Designing a minibinder against the CapF C-terminal domain-containing protein

The target is a bacterial protein annotated as capsular polysaccharide assembling protein CapF C-terminal domain-containing protein, and the sequence used may be one domain of it. Its site consists mainly of beta strands with many nonpolar side chains, bordered by loops and a helical stretch.

Target sequence: MLEIFELADTGDARGSSFGPPPDFFAERFPLGDLHLTTVLPGAVRGNHFHLERHELLTVLSTGPWSLHWDEGEGTAVHTRAFGPGAVLIRVPLRASHAVRNDGTTPLQVIGMTDGPFDPARPDAYPRDVV

Starting binder, 72 residues: RRFRFPARDLDKGQDLLRALIREARRRAAASGDPDSRPRLGVRFDHDRANNRVVITFELEAAGETNIVTFEF

Backbone model:
């Protein structure tokens, strides 16, 4: 089941600052690979699922955006709107997921997976949820 | 070590960070020591006055720390 963690803002009057939850390092995500993507206003990134690699997404936005996902083929599509902030998302296998930038400024998505990326066998399969 | 990349060098910075991760994983596999497994921390900072976003990655492996920062 997909898990959503809105990160606490530990900043001050000058701006925002976000980091992972305190117990994140205690469990340590076994890091295989990482990608960083900018999502332009109106754009959608994702619309895929994995069969072998678990994914931890982190979204940083200064404007509105939305997460769209399912829990496997033939399951209901969920949508959740977010404002400015940082959100950590644990994506289970078979859950298709997508981020849509609903605002006017670019946003950043960090995808971390627990196994290496193999371009000959990318372990990314399309299924649109938005 | 510390590395900084502006947004226009996103691909270069990402390539460096991925290379650091691959090396850390290689060293952990060779050593068998649980303390050598890489850990990745991430911090996001938004300076509202200057509309500047900073993403900082902290890669810890085998008692060593590498900091990779992206500025948008």
């Amino acid at each position: 089941m997909l898990e959503i963690f809105e990160l606490a803002d530990t900043g001050d009057a000058r701006g925002s600052s976000f980091g992972p939850p305190p117990d994140f390092f205690a469990e340590r995500f076994p890091l295989g690979d990482l990608h960083l993507t900018t999502v332009l206003p109106g754009a959608v990134r994702g619309n895929h699922f994995h069969l072998e690699r678990h994914e931890l997404l982190t979204v940083l936005s200064t404007g509105p955006w939305s997460l769209h996902w399912d829990e496997g083929e033939g399951t209901a599509v969920h949508t959740r709107a977010f404002g400015p902030g940082a959100v950590l998302i644990r994506v289970p296998l078979r859950a298709s997921h997508a981020v849509r930038n609903d605002g006017t400024t670019p946003l950043q998505v960090i995808g971390m997976t627990d196994g290496p990326f193999d371009p000959a066998r990318p372990d990314a399969y399309p299924r649109d949820v938005v | 070590r510390r590395f900084r990349f502006p947004a226009r060098d996103l691909d270069k910075g990402q390539d460096l960070l991925r290379a650091l991760i691959r090396e850390a994983r290689r060293r952990a596999a060779a050593s068998g020591d649980p303390d050598s497994r890489p850990r990745l921390g991430v911090r996001f900072d938004h300076d509202r006055a200057n509309n500047r976003v900073v993403i900082t990655f902290e890669l810890e492996a085998a008692g060593e720390t590498n900091i990779v920062t992206f500025e948008f």

All structures and effects on binding described here come from computational prediction, not from experiments. At the start, the binder's first helix lies along target residues 31 to 36, its second strand pairs with the backbone of target S16 and F18, and its third and fourth strands cover target L36, L60, Q108 and I110. Each trial changes binder residues in the running best, which is initially the starting design.

Trial 1. D45->E leaves predicted binding about the same. On the binder's second strand, the aspartate hydrogen-bonds to target S17, whereas the longer glutamate only rests against it. That bond appears dispensable here, and the starting design stays.

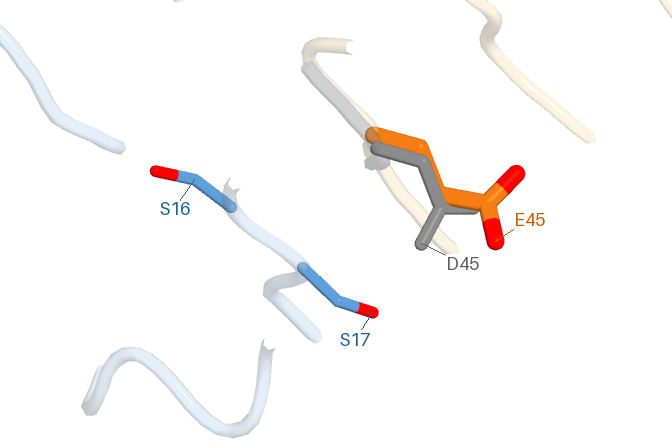
D45->E beside target S16 and S17, with the old side chain gray, the new one orange and target residues blue. Each close-up shows one of several predicted models, with close polar atoms joined by dashes; the text follows the consensus of the predictions, so the two can differ.

Trial 2. R43->A, H46->W and I55->L together make no appreciable difference to predicted binding. Tryptophan keeps the histidine's backbone bond to target S16 and its contact with T62, and also reaches P84. Leucine holds target L60 and I110 but loses Q108, while position 43 only grazes the target either way. None is kept.

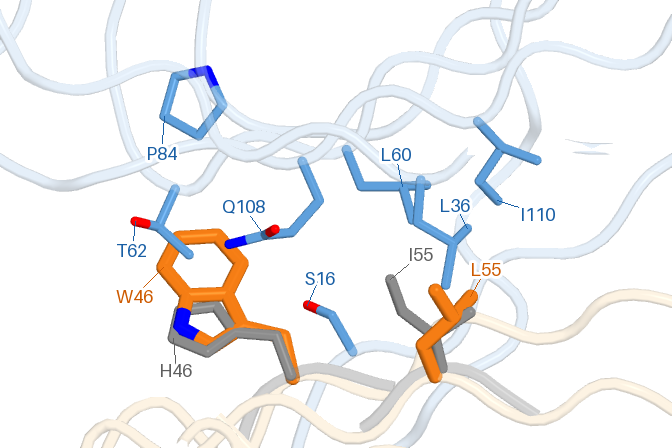
H46->W and I55->L with target S16, L60, T62, P84, Q108 and I110.

Trial 3. With V42->M, the design is predicted to bind more tightly. Valine on the second strand hardly reaches the target, but methionine settles against target P20, F25, I110 and M112. Its longer, flexible side chain probably fills nonpolar space that valine leaves empty. This becomes the running best.

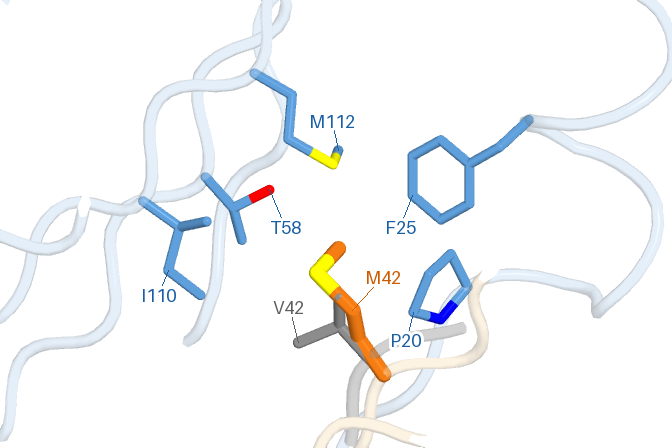
V42->M among target P20, F25, T58, I110 and M112.

Trial 4. I21->Y, R25->W and M42->L are predicted to diminish binding. Both new aromatics on the helix only skim the target, giving up I21's contact with target L31 and R25's hydrogen bond to that residue's backbone. Leucine at 42 trades target M112 for T58. Either region could be responsible, and the set is dropped.

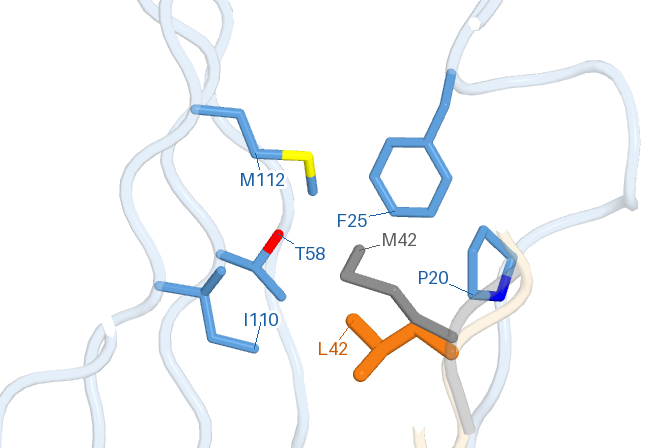
M42->L with target P20, F25, T58, I110 and M112.

Trial 5. Combining R39->I, F57->V and F72->H gives a design predicted to bind more weakly. On the third strand, F57 lies against target L34 and I110, which the smaller valine cannot hold. That loss may outweigh the isoleucine's new contacts with target F25 and L31 and the histidine's hydrogen bond to target Q108. The running best stands.

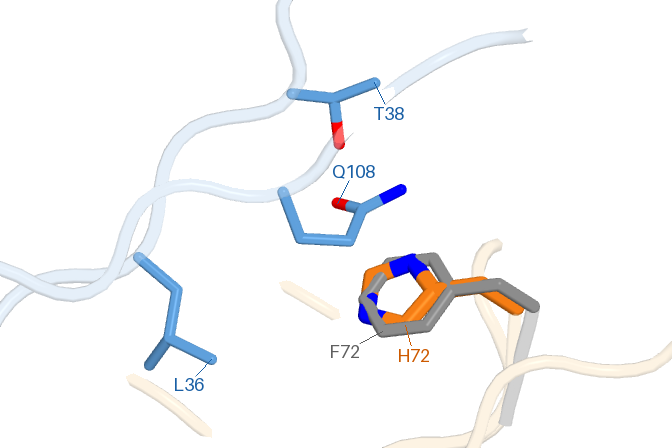
F72->H near target L36, T38 and Q108.

Trial 6. Predicted binding is essentially unchanged by N50->R. Neither side chain at this loop position touches the target steadily. A salt bridge appears between binder R39 and target D23 without evident benefit, and the change is not kept.

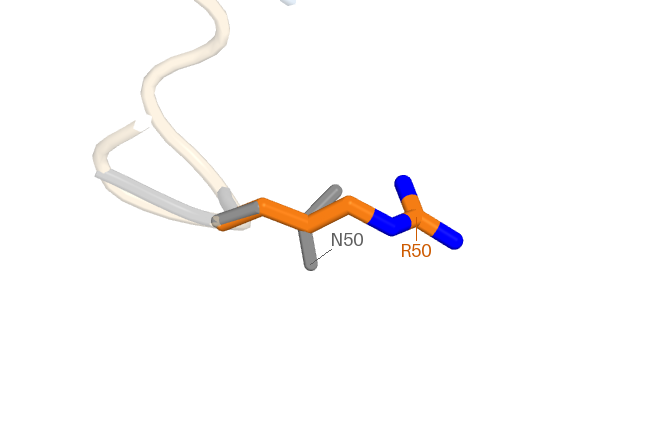
N50->R, with no target residue close enough to be drawn.

Trial 7. R37->M, M42->R and I55->P are predicted to diminish binding greatly. Arginine at 42 still meets target P20, F25 and M112, but loses I110 and brings a charge into nonpolar surroundings. Proline retains target L60 while losing Q108 and I110, and, lacking a backbone NH, may disturb the third strand. Position 37 has no stable contact before or after. All are discarded.

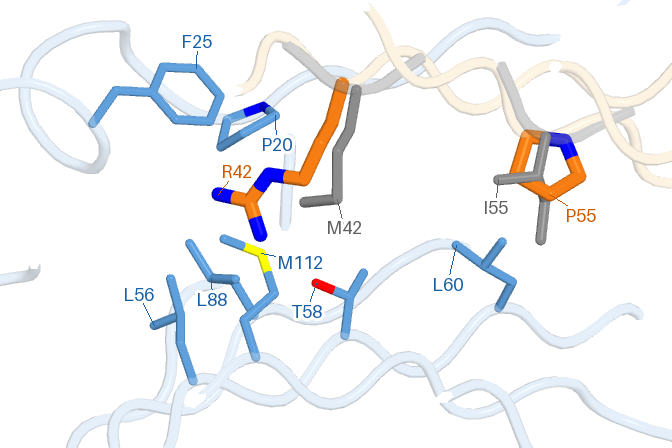
M42->R and I55->P with target P20, F25, T58, L60 and M112.

Trial 8. After L17->E, F57->D and F70->W, the binder is predicted to bind more weakly. Glutamate still touches target L34 and tryptophan still covers target L36, but aspartate loses target I110 and scarcely reaches L34. Placing carboxylates beside a leucine, where they are likely to lose water without gaining a partner, is a plausible cost. The set is dropped.

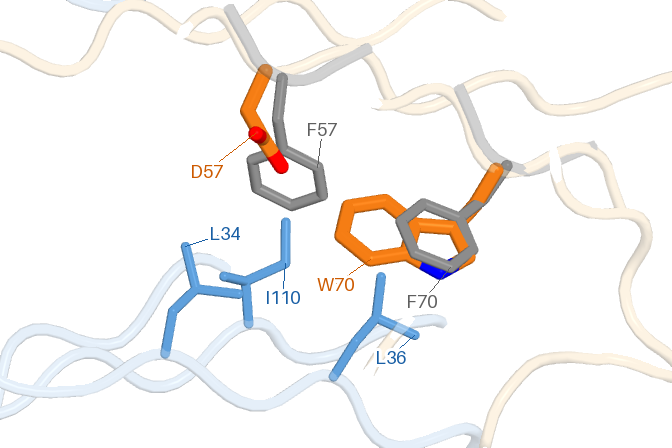
F57->D and F70->W with target L34, L36 and I110.

Trial 9. R18->H, L40->Y and F70->V are predicted to diminish binding. The helix's salt bridge from R18 to target D33 becomes a hydrogen bond, and valine on the fourth strand nearly lets go of target L36. Tyrosine adds hydrogen bonds to the backbone of target F25 and F29, apparently too little to compensate. Nothing is carried forward.

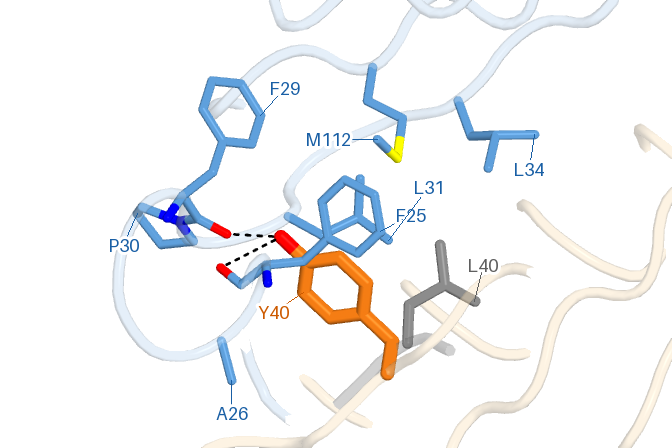
L40->Y beside target F25, A26, F29, P30 and L31.

Trial 10. With R25->Y, F44->G and D47->A, predicted binding stays about level. Glycine keeps the backbone bond to target F18 but gives up the ring's contacts with target L7, F18, T58, L60 and I110. Tyrosine touches target L31 without R25's hydrogen bond, and position 47 remains marginal. Binder M42 gains target T58 and binder F57 gains target L36, yet the contacts do not really explain why so much loss is tolerated. The running best stays.

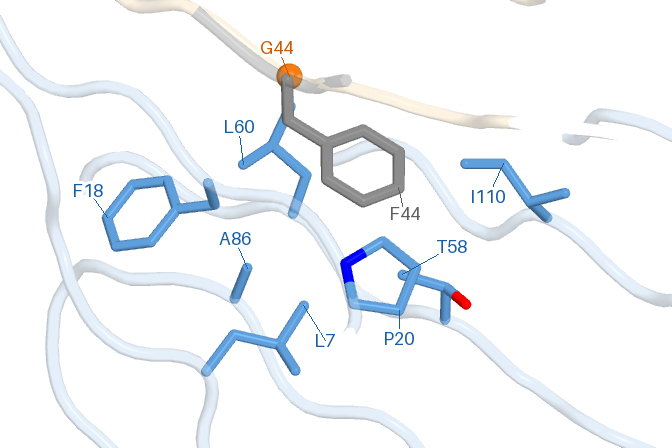
F44->G with target L7, F18, T58, L60 and I110.

Trial 11. Q14->T, I21->K and F57->W yield a design predicted to bind far more weakly. Threonine loses the glutamine's hydrogen bond to the backbone of target L36, and the binder shifts on the target. Lysine meets target F29 in place of L31, while tryptophan sits against target F25, L31 and M112 instead of L34 and I110. Which change drives the shift is unclear, and none is kept.

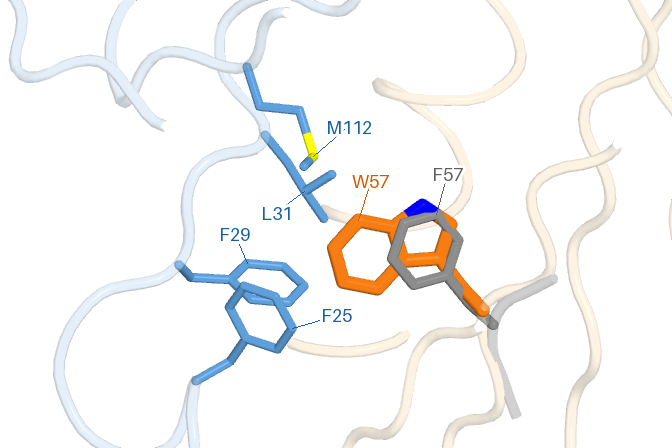
F57->W with target F25, F29, L31 and M112, the old binder laid onto the new pose.

Trial 12. M42->P, R48->A and A49->R are predicted to diminish binding sharply. Of methionine's partners, proline keeps only target P20, so it probably leaves the nonpolar patch unfilled and may strain the strand too. In the loop, alanine at 48 retains the backbone bond to target R14 but loses G15, and position 49 stays peripheral. The set is discarded.

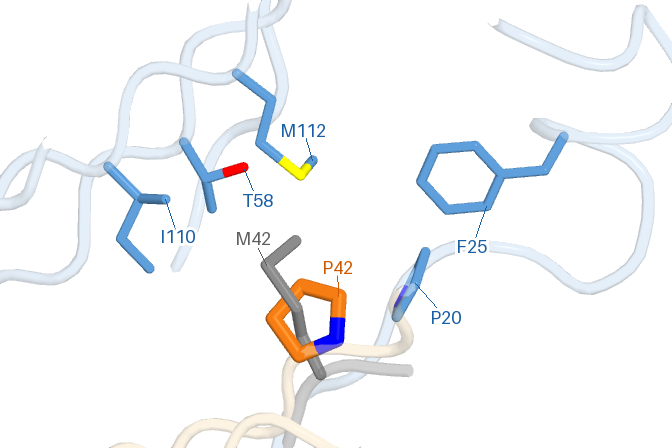
M42->P with target P20, F25, T58, I110 and M112.

Trial 13. S36->A, H46->L and F72->Y are predicted to boost binding. Leucine preserves the backbone bond to target S16 and exchanges target T62 for F18 and G85, possibly a better nonpolar fit. Tyrosine rests on target Q108 as phenylalanine did, and position 36 has no steady contact. No change can be credited alone, and all three enter the running best.

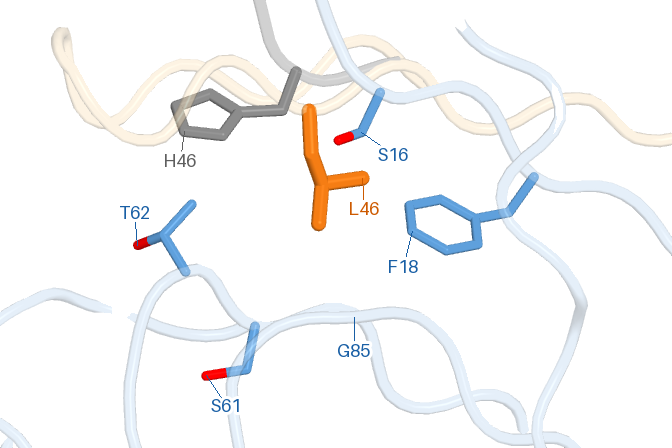
H46->L with target S16, F18, S61, T62 and G85.

Trial 14. The design carrying Q14->E, L40->F and N51->L is predicted to bind more weakly. Glutamate keeps target H35 and the bond to the L36 backbone but no longer rests against L36, and leucine loses the asparagine's contact with target T105. These losses, or the new charge, may outweigh phenylalanine's added contact with target F25. The changes are dropped.

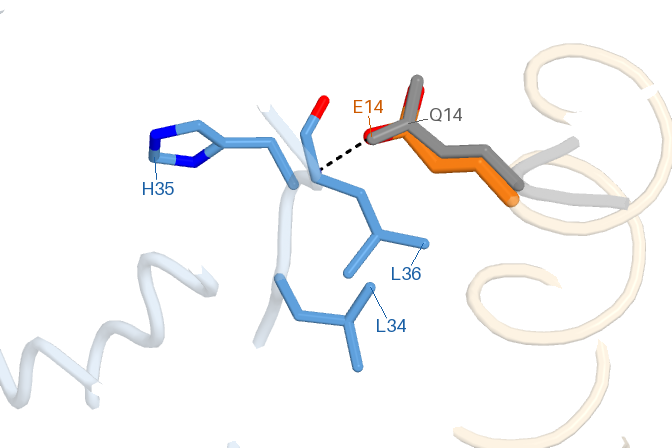
Q14->E beside target L34, H35 and L36.

Trial 15. Together, R39->M, D45->A and L46->W are predicted to diminish binding. Methionine swaps a salt bridge with target D23 for contact with A26, alanine forfeits the hydrogen bond to target S17, and tryptophan faces target T62 and P84 instead of F18 and G85. Those polar bonds seemed to matter little in trials 1 and 6, which tentatively points to position 46. The running best stands.

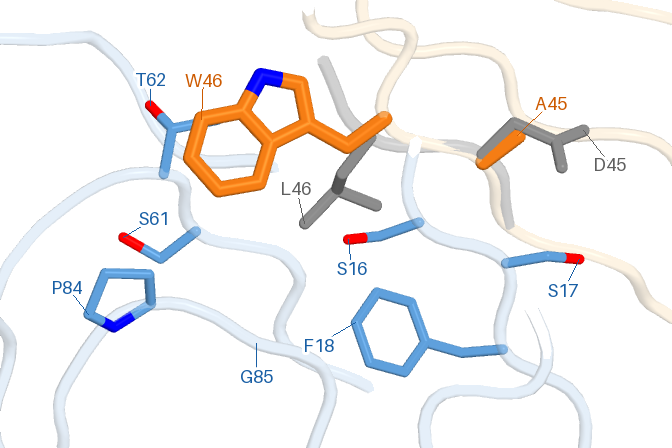
L46->W and D45->A with target S16, S17, F18, T62, P84 and G85.

Trial 16. With L46->A, I55->F and F57->V, the binder is predicted to bind much more weakly. Alanine keeps only the backbone bond to target S16, and valine loses target L34, L36 and I110. Phenylalanine at 55 picks up target L36 but leaves L60. Shrinking nonpolar side chains on separate strands probably opens gaps in the interface. None is retained.

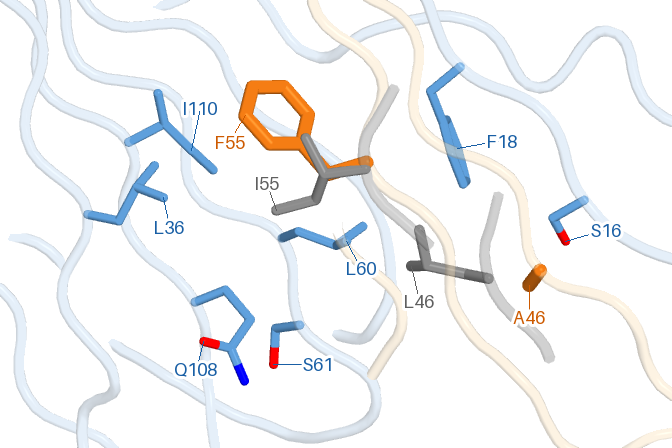
L46->A and I55->F with target S16, F18, L36, L60 and I110.

Trial 17. D45->N, N50->R and A61->V are predicted to boost binding. Asparagine keeps the hydrogen bond to target S17 and adds one to the S16 backbone, consistent with an amide's ability to donate as well as accept. Nearby, binder R43 gains a bond to the backbone of target F18. Positions 50 and 61 have no lasting target contact, and N50->R alone was neutral, so N45 is a plausible contributor, though an indirect effect of V61 is possible. All three join the running best.

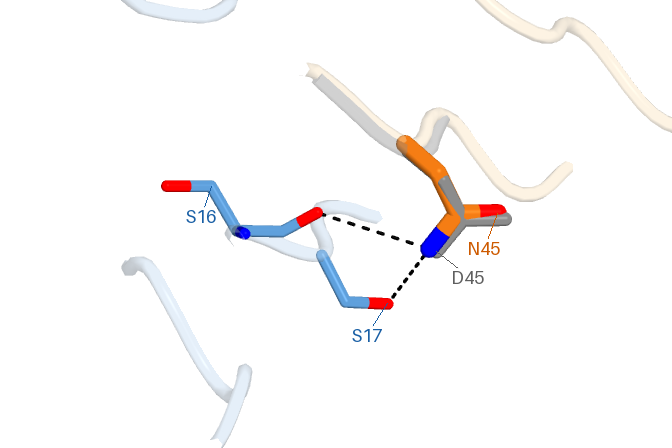
D45->N beside target S16 and S17.

Trial 18. M42->V, N51->G and Y72->F produce a design predicted to bind more weakly. Valine loses methionine's close fit against target P20, F25 and M112, undoing the change of trial 3, and is the likeliest cause. Glycine also gives up target T105, while either ring at 72 contacts target Q108. The set is dropped.

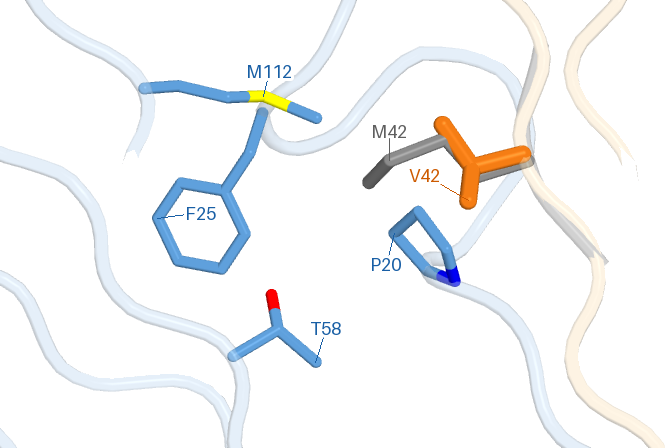
M42->V with target P20, F25, T58 and M112.

Trial 19. R37->E, R39->W and F44->L are predicted to diminish binding. Glutamate loses R37's hydrogen bond to the backbone of target A26, and position 39 has no steady partner either way. Leucine keeps target F18 and L60 but loses L7, G19, T58 and I110, while binder M42 slips off target P20 and F25. Since glycine at 44 was tolerated in trial 10, loss of the ring is not a sufficient explanation. Nothing is kept.

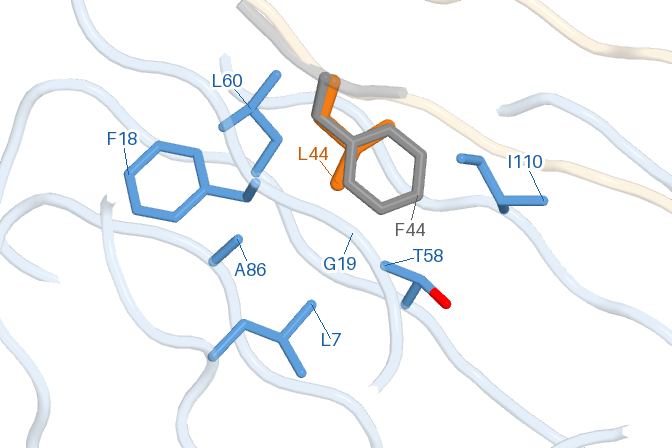
F44->L with target L7, F18, G19, T58, L60 and I110.

The overall best is the design from trial 17, which carries S36->A, V42->M, D45->N, H46->L, N50->R, A61->V and F72->Y. It is predicted to bind far more tightly than the start, and its interface is modelled with confidence.

Final binder: RRFRFPARDLDKGQDLLRALIREARRRAAASGDPDARPRLGMRFNLDRARNRVVITFELEVAGETNIVTFEY

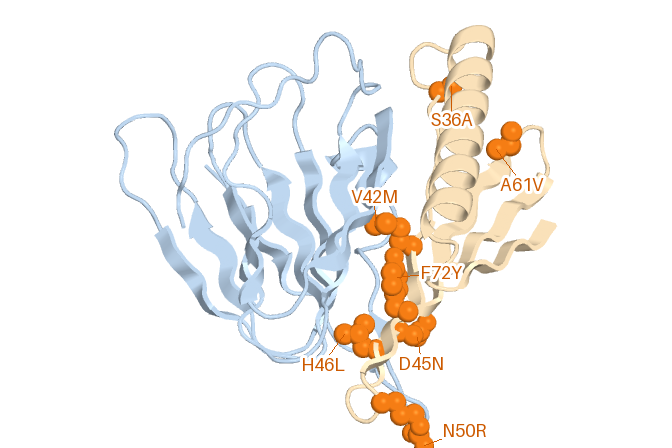
The final complex, with the target pale blue, the binder pale orange and side chains that differ from the start as orange spheres.

Against this target, the predictions favor a binder strand that pairs with the backbone of target S16 and F18 and fills the nonpolar surface beside it. The clearest preference is methionine at binder position 42, against target P20, F25 and M112, the only gain traced to a single change. Leucine at 46 and a hydrogen-bonding amide at 45 belong to favored combinations. Binder F44 makes broad contact but is not shown to be essential.

Elsewhere on the binder, the evidence comes from grouped changes. It favors phenylalanine at 57 over target L34, L36 and I110, isoleucine or leucine at 55 against target L60 and I110, leucine at 40, and aromatic rings at 70 and 72. On the helix, it favors nonpolar L17 and I21, with Q14 and R25 bonding to the target backbone and R18 pairing with target D33. The predictions argue against proline in the contacting strands, charges at binder positions 17, 21, 42 and 57, short side chains at 42, 46 and 57, and the bulkier tryptophan at 57.